The target was a translation elongation factor-like protein from unclassified Candidatus Altiarchaeales.

Target sequence: MVEKQKVGEVFTYFAKPCVAGIKVTDGFLEIGDKILIRGHTTNFEQFIESMQIEHKPIQRAEAGQSIGVKVRERVRPHDVVYKIQANG

Starting antibody Fv, numbered sequentially along each chain: VH: EVQLVQSGAEVKKPGASVKVSCKASGYTFTSGFMHWVRQAPGQGLEWIGGINPKYGLAYYRRKFQGRVTMTADTSTSTVYMELSSLRSEDTAVYYCARFVYILGAETWVADYWGQGTLVTVSS VL: DVQVTQSPSSLSASVGDRVTITCRSSQSLLYSNGNTYLSWYLHKPGKAPQLLIYDVSTRASGVPDRFSGSGSGTDFTLTISSLQPEDFATYYCLQGSISNWTFGQGTKVEIK

Folding the sequences together gives this model.
């Protein structure tokens, strides 16, 4: 069984580098986490392969931080970001 | 130093299951992924799947979906791969490999591999 | 699925020869994040695969300078500038990020 935890919300998208601006609102995100990004026109899952704050690479982001995450598909402001975990 | 130490060789009959272990040391076990790769006699390397040990989230090549289960025990820094309904074509050397993100290079790499575990499936 | 084909399947060479192995993918390996997850491995019977090159052209720690990688898009090359006795082995390219790894079928390099 797989659980989803809301961890953030997209506030912008930088098309040229394919980076989503995500505000972490709950919990935390780390490199290698599996996320679901879902909104009106957006519905896909991916692993976080890279993550940055102010153009500097990071491995972990906490609630309250705004981060850049490279994404496989276009995202839109207000798309919701979930962390996906396996339930034991 | 990073080490991945696998369990010993196994001999199994068709229809049985095998569970191979891979014990990691020398790095933070939950900081990367563990992948499994096999090589059958006379064949190339074949990817089976991987697991994120931090969350126990596994993902499998479609060919193996339904026959393979990967688990992780963070208390012992050990990953397990179990392959069921064994066939003769499952005879192979099975390898674990860590897959880690290299900060600064901003890329993922499979840099350390286990010694391999021979699994033989024969009547 | 991404398919990866190596060429040649095998070759014979003498110590000191320049050896070139190619890896061709069915799709561009340039990911939307700007990365190309292509690596090269050396594999000898009875031993674990050994990482030689990652990210197309970056040598792994401890790998001699005679090994180099190049390429972009769908075409990639591993070059051994001066073959040594310890270099006879089977070489594999690997494409893939966190999931969906694909190995080439391998290139066996034999000493004449």
């Amino acid at each position: 069984m797989v659980e989803k935890q809301k961890v953030g919300e997209v506030f912008t998208y930088f098309a040229k580098p394919c980076v989503a601006g995500i505000k972490v609102t709950d919990g935390f995100l780390e490199i290698g986490d599996k996320i679901l990004i879902r909104g009106h026109t957006t519905n896909f899952e991916q692993f976080i392969e890279s993550m940055q704050i102010e153009h500097k690479p990071i491995q972990r982001a906490e609630a309250g931080q705004s981060i850049g995450v490279k994404v496989r598909e276009r995202v839109r402001p207000h798309d919701v970001v979930y962390k996906i975990q396996a339930n034991g | 130093e990073v080490q991945l130490v696998q369990s010993g060789a196994e001999v199994k009959k068709p229809g049985a299951s095998v569970k191979v272990s891979c014990k990691a040391s020398g790095y933070t076990f939950t900081s990367g992924f563990m992948h499994w790769v096999r090589q059958a006699p006379g064949q190339g390397l074949e990817w089976i799947g991987g697991i994120n040990p931090k969350y126990g989230l596994a993902y499998y090549r479609r060919k193996f979906q339904g026959r393979v289960t990967m688990t992780a025990d963070t208390s012992t820094s050990t990953v397990y791969m179990e392959l069921s309904s064994l066939r003769s074509e499952d005879t192979a050397v099975y390898y674990c490999a860590r897959f880690v993100y290299i900060l600064g290079a901003e890329t993922w790499v499979a840099d350390y591999w286990g010694q391999g575990t021979l699994v033989t499936v024969s009547s | 699925d991404v398919q990866v084909t190596q060429s040649p399947s095998s070759l014979s060479a003498s110590v000191g020869d320049r050896v070139t192995i190619t890896c061709r993918s069915s799709q561009s390996l340039l990911y939307s994040n700007g990365n190309t997850y292509l690596s090269w491995y050396l594999h000898k019977p009875g031993k674990a695969p050994q990482l030689l090159i990652y990210d197309v052209s970056t040598r792994a720690s401890g790998v001699p300078d005679r090994f180099s990688g190049s390429g972009s898009g769908t075409d990639f090359t591993l070059t051994i500038s001066s073959l040594q006795p310890e270099d006879f082995a089977t070489y594999y390219c690997l494409q893939g990020s966190i999931s969906n790894w694909t190995f080439g079928q391998g290139t066996k390099v034999e000493i004449k």

All structures and binding outcomes here were computed predictions, not measurements.

## Trial 1: heavy 57

What heavy L57F did to predicted binding was leave it about as it was. In CDR-H2, Leu57 had rested on target Lys34, and the larger phenylalanine also reached target Val2, Ile84, Gln85 and Ala86. The wider contact brought no clear benefit, so the starting design remained the running best.

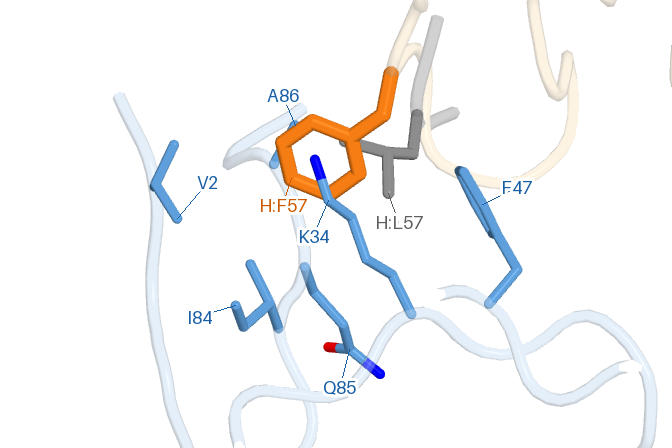
Heavy L57F, with the old side chain gray, the new one orange, and target Val2, Lys34, Phe47, Ile84, Gln85 and Ala86 blue. The close-ups each come from a single predicted structure, whose polar contacts are dashed; only those that persist from model to model count as bonds in the text.

## Trial 2: heavy 103 and 108

According to the model, heavy L103V/W108Q likely diminished binding. In CDR-H3, Leu103 had touched target Pro57, while Trp108 covered target Ile31, Gly32 and Glu49 and hydrogen-bonded to the Glu49 backbone. The variant could not be placed reliably. Losing the broad indole was a plausible cause, though neither change was isolated.

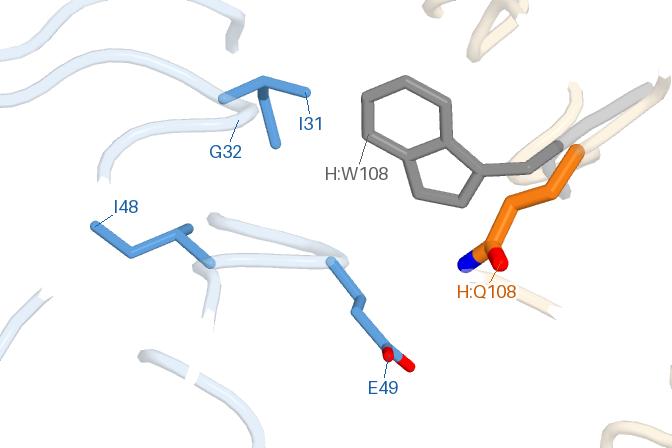
Heavy W108Q, overlaid on the earlier pose, with target Ile31, Gly32, Ile48 and Glu49.

## Trial 3: light 33 and 98

Between the running best and the light N33Q/I98Y variant, the better predicted binder was the running best. Asn33 in CDR-L1 had hydrogen-bonded to target Glu49 and, through its backbone, Lys70. Ile98 in CDR-L3 had lain against target Phe47 and Glu49. The larger replacements may have crowded this patch, but their geometry was uncertain.

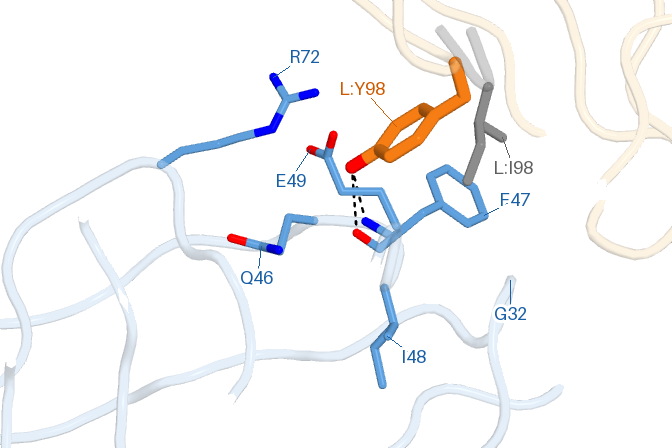
Light I98Y among target residues including Phe47 and Glu49.

## Trial 4: heavy 103

Modelled binding after heavy L103P was on par with that of the running best, and the change was not kept. Proline met target Gln59 where leucine had met Pro57, suggesting that this part of CDR-H3 could trade one small contact for another.

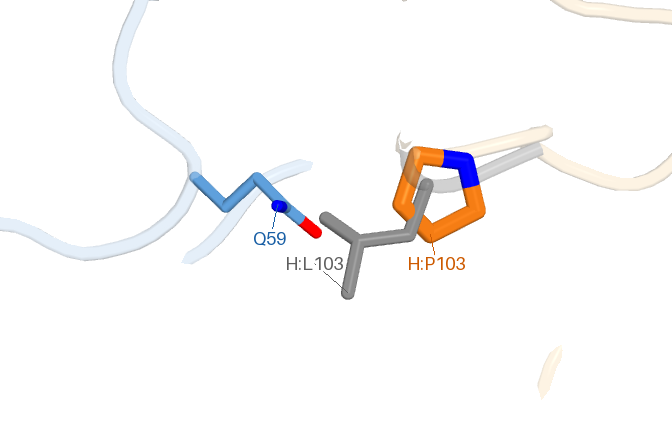
Heavy L103P beside target Gln59, with the old binder overlaid on the new pose.

## Trial 5: heavy 54

The calculations indicated that heavy K54S disfavored complex formation. Lys54 in CDR-H2 had formed a salt bridge with target Glu30. No dependable structure emerged, but serine is short and uncharged, so the loss of that pairing was the likely cost.

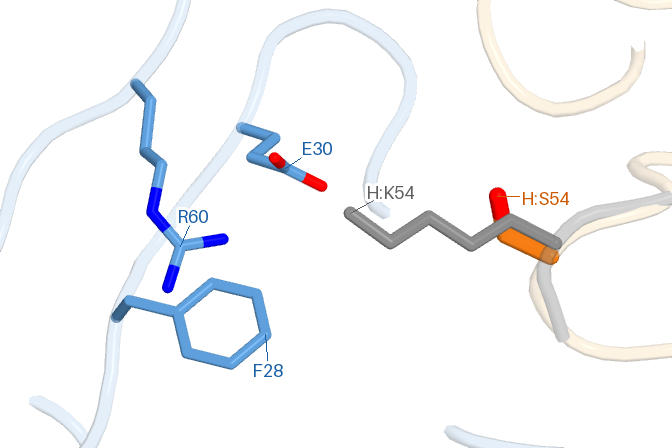
Heavy K54S, overlaid on the earlier pose, with target Phe28, Glu30 and Arg60.

## Trial 6: heavy 54 and 108

In the heavy K54R/W108H variant, the predicted hold on the target was weaker than in the running best. Arginine preserved the charge that had paired with target Glu30, while histidine offered less surface than tryptophan for target Ile31 and Glu49. With the pose unresolved, either change could have been responsible.

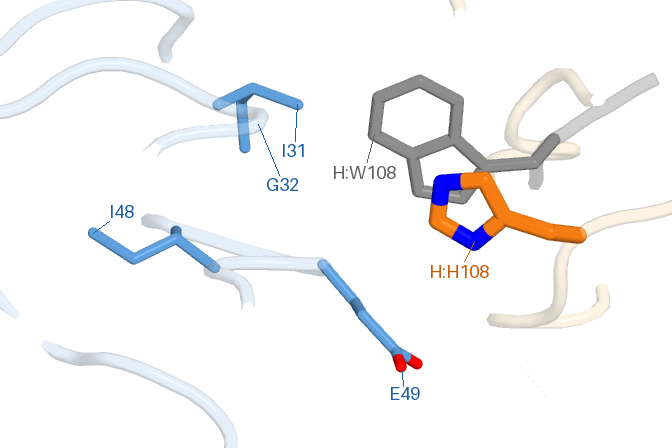
Heavy W108H with target Ile31, Gly32, Ile48 and Glu49.

## Trial 7: light 98

What light I98M did to computed binding was weaken it. The model settled on no clear arrangement, but methionine is also hydrophobic, so isoleucine's compact, branched shape probably mattered against target Phe47 and Glu49.

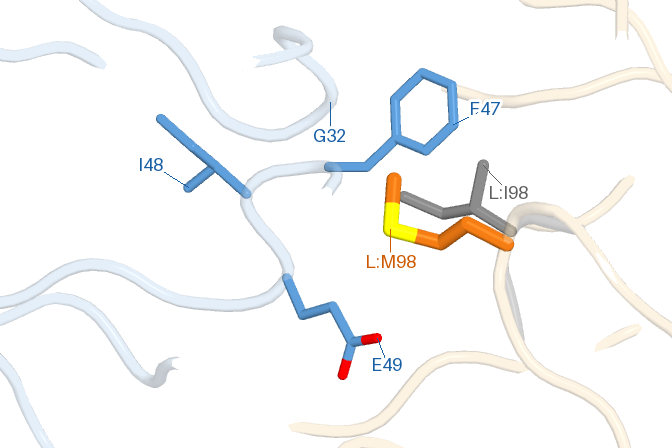
Light I98M with target Gly32, Phe47, Ile48 and Glu49.

## Trial 8: heavy 57 and 101

From what the model said, heavy L57Y/Y101E likely reduced binding. Leu57 had contacted target Lys34, and Tyr101 in CDR-H3 had covered target Ile31. A carboxylate would suit that hydrophobic side chain poorly, though a paired change with no trustworthy pose left this a conjecture.

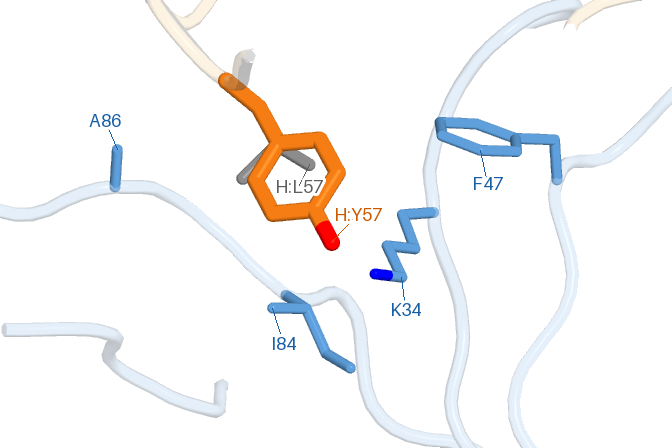
Heavy L57Y, overlaid on the earlier pose, with target Lys34, Phe47, Ile84 and Ala86.

## Trial 9: heavy 33 and 101

Of the running best and the heavy F33L/Y101P variant, the running best was expected to bind better. Phe33 in CDR-H1 had sat against target Gly32 and Phe47, and heavy Tyr101 against target Ile31. Both rings were removed, and proline may also have distorted CDR-H3. The new contacts could not be assigned.

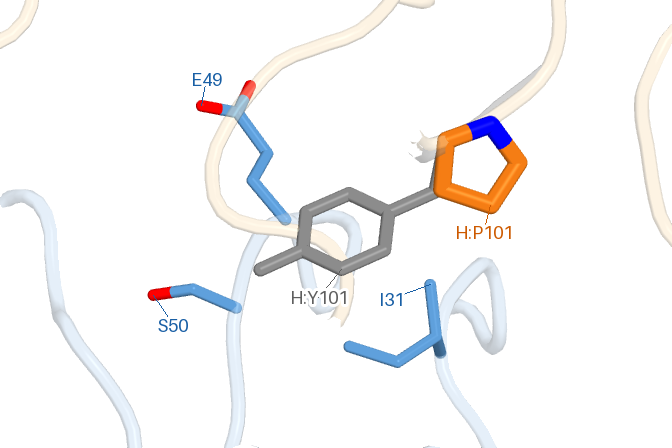
Heavy Y101P, overlaid on the earlier pose, with target Ile31, Glu49 and Ser50.

## Trial 10: heavy 101 and light 32

Predicted binding after heavy Y101V/light S32T was worse than that of the running best. Ser32 in CDR-L1 had only grazed target Pro17, Cys18, Val71 and Arg72. Valine may have been too short to replace tyrosine against target Ile31, but the pose was uncertain and threonine could have contributed.

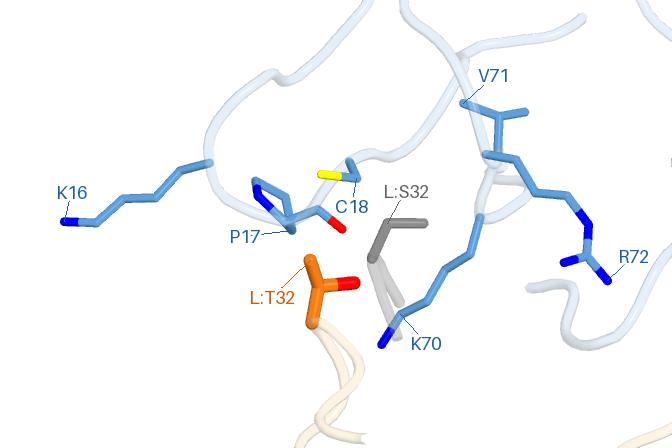
Light S32T, overlaid on the earlier pose, near target Pro17, Cys18, Val71 and Arg72.

## Trial 11: heavy 57 and light 37

The calculations indicated that heavy L57M/light Y37H was roughly neutral toward complex formation, and it was not kept. Methionine retained the contact with target Lys34 and added Ala86. In CDR-L1, histidine merely brushed target Glu49, to which tyrosine had hydrogen-bonded. A new bond from the light Ile98 backbone to that glutamate may have compensated.

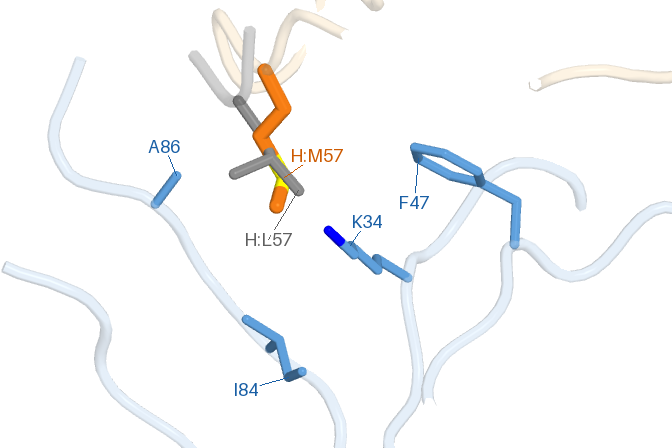
Heavy L57M with target Lys34, Phe47, Ile84 and Ala86.

## Trial 12: heavy 52

In the heavy N52Q variant, modelled binding was stronger, making it the new running best. The longer amide in CDR-H2 kept asparagine's hydrogen bond to the target Gly32 backbone, while heavy Tyr55 lost its hydrogen bond and packing with target Asp33. These contacts did not explain the gain.

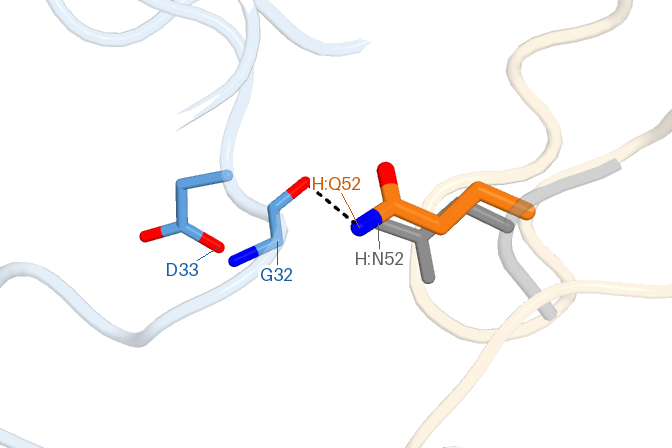
Heavy N52Q with target Gly32 and Asp33.

## Trial 13: heavy 55 and light 97

What heavy Y55Q/light S97N did to predicted binding was strengthen it, and both changes were carried forward. In CDR-H2, glutamine stayed against target Gln85 but gave up tyrosine's contacts with target Lys83. In CDR-L3, asparagine kept serine's hydrogen bond to target Glu49 and added packing there.

Heavy Gln52 also reached target Phe47, while light Ser32 and Asn33 lost packing with target Cys18 and Lys70, respectively. A closer fit around target Phe47 and Glu49 may have helped, but neither change could be credited alone.

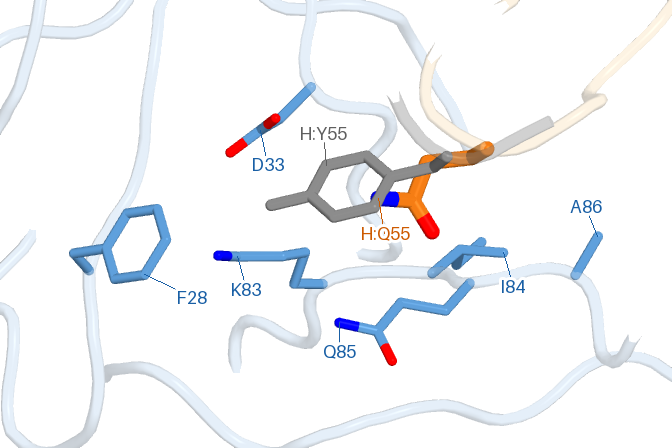
Heavy Y55Q near target Asp33, Lys83, Gln85 and Ala86.

## Trial 14: heavy 55 and 108

By the model's account, heavy Q55H/W108M likely diminished binding greatly. Gln55 had touched target Gln85, and Trp108 had lain over target Ile31 and Glu49. No reliable complex emerged. Methionine cannot reproduce the indole's flat face or donate its hydrogen bond, although histidine may have shared the blame.

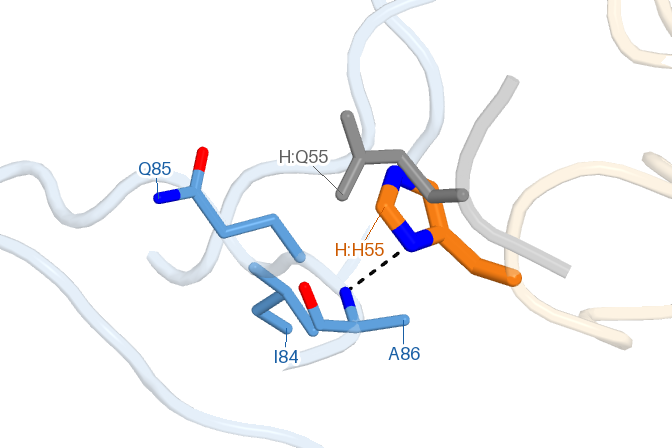
Heavy Q55H with target Ile84, Gln85 and Ala86.

## Trial 15: heavy 103 and light 99

Between the running best and the heavy L103I/light S99F variant, the better predicted binder by far was the running best. Leu103 had by now settled against target Gln59, and Ser99 in CDR-L3 against target Phe47. A phenyl ring may not have fitted in serine's space, but the pose was undetermined and the changes were not separated.

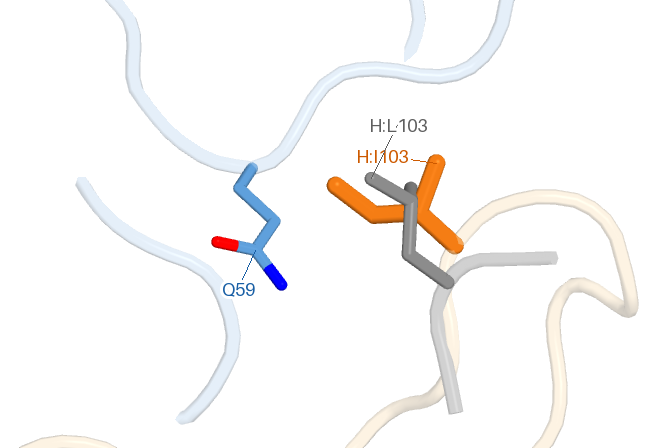
Heavy L103I with target Gln59.

## Trial 16: heavy 31 and 57

Computed binding after heavy S31D/L57F was better than that of the running best, and both changes were kept. Position 31 in CDR-H1 made no lasting target contact before or after. Phe57 retained target Lys34 and Phe47 and exchanged Ala86 for Val2, Ile84 and Gln85. Heavy Lys54 lost a salt bridge to target Asp33, and light Asn97 its hydrogen bond to target Glu49.

Broader hydrophobic contact was a tempting explanation, but L57F alone had been neutral in the starting design. The gain could have depended on heavy Asp31 or on the changes adopted since.

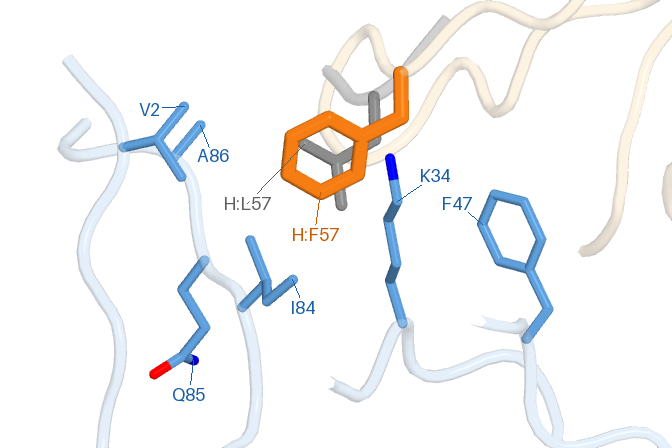
Heavy L57F with target Val2, Lys34, Phe47, Ile84, Gln85 and Ala86.

## Trial 17: heavy 33

The calculations indicated that heavy F33Q strongly disfavored complex formation. Phenylalanine had pressed against target Gly32 and Phe47, whereas polar glutamine found no stable partner. The pose shifted, and heavy Gln55, Phe57 and Leu103 lost contacts with target Ala86, Gln85 and Gln59, respectively. This suggested that the ring anchored the wider interface.

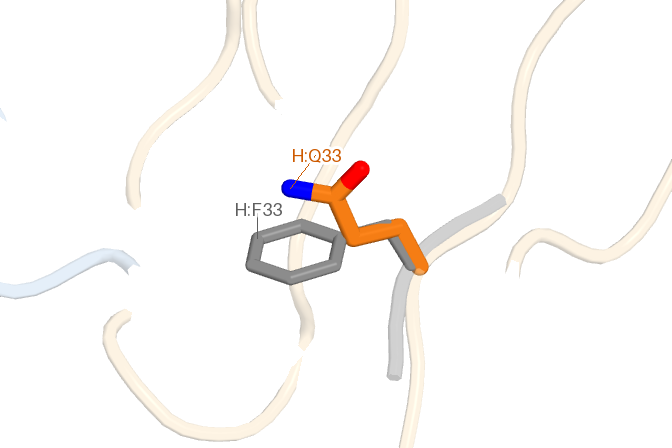
Heavy F33Q, with the old binder overlaid on the new pose and no target residue near enough to draw.

## Trial 18: heavy 103 and light 97

In the heavy L103T/light N97H variant, predicted binding was weaker than in the running best. Threonine added a hydrogen bond to target Gln59, and histidine leaned on target Glu49, which asparagine had only skimmed. Heavy Lys54 and Gln55 gained contacts with target Asp33, and Gln55 switched its hydrogen bond from the backbone of target Ala86 to that of Lys34. Light Ser99 lost contact with target Phe47. This mixed exchange did not clearly explain the decline.

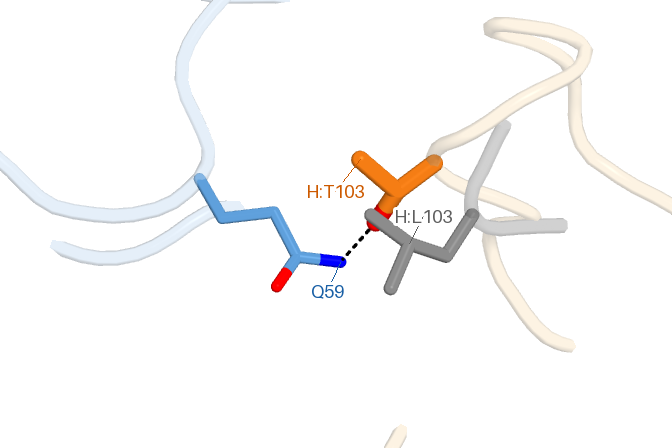
Heavy L103T with target Gln59.

## What the target wants

The best design came from trial 16 and carried heavy S31D/N52Q/Y55Q/L57F and light S97N. It was predicted to bind far better than the start, with moderate confidence in its interface.

Final sequence: VH: EVQLVQSGAEVKKPGASVKVSCKASGYTFTDGFMHWVRQAPGQGLEWIGGIQPKQGFAYYRRKFQGRVTMTADTSTSTVYMELSSLRSEDTAVYYCARFVYILGAETWVADYWGQGTLVTVSS VL: DVQVTQSPSSLSASVGDRVTITCRSSQSLLYSNGNTYLSWYLHKPGKAPQLLIYDVSTRASGVPDRFSGSGSGTDFTLTISSLQPEDFATYYCLQGNISNWTFGQGTKVEIK

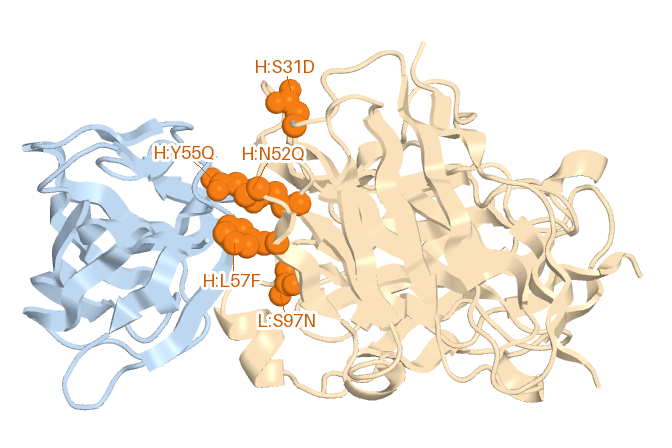
The final complex, with the target pale blue, the binder pale orange and the changed side chains as orange spheres.

The predictions favored hydrophobic cover over target Ile31, Gly32 and Phe47. Single changes supported aromatic heavy Phe33 and branched light Ile98. The case for aromatic heavy Tyr101 and Trp108, and for small light Ser99, rested only on paired changes.

Around that core, they favored a positive heavy Lys54 opposite target Glu30 and glutamine at heavy 52, bonded to the target Gly32 backbone. Heavy Gln55 with light Asn97, and heavy Phe57 with Asp31, were favored as pairs. Heavy 57 accepted several hydrophobic side chains, and heavy 103 tolerated proline.

The predictions argued against shrinking the core aromatics or making them polar, removing the charge at heavy 54, or adding bulk at light 98 and 99 beside target Phe47.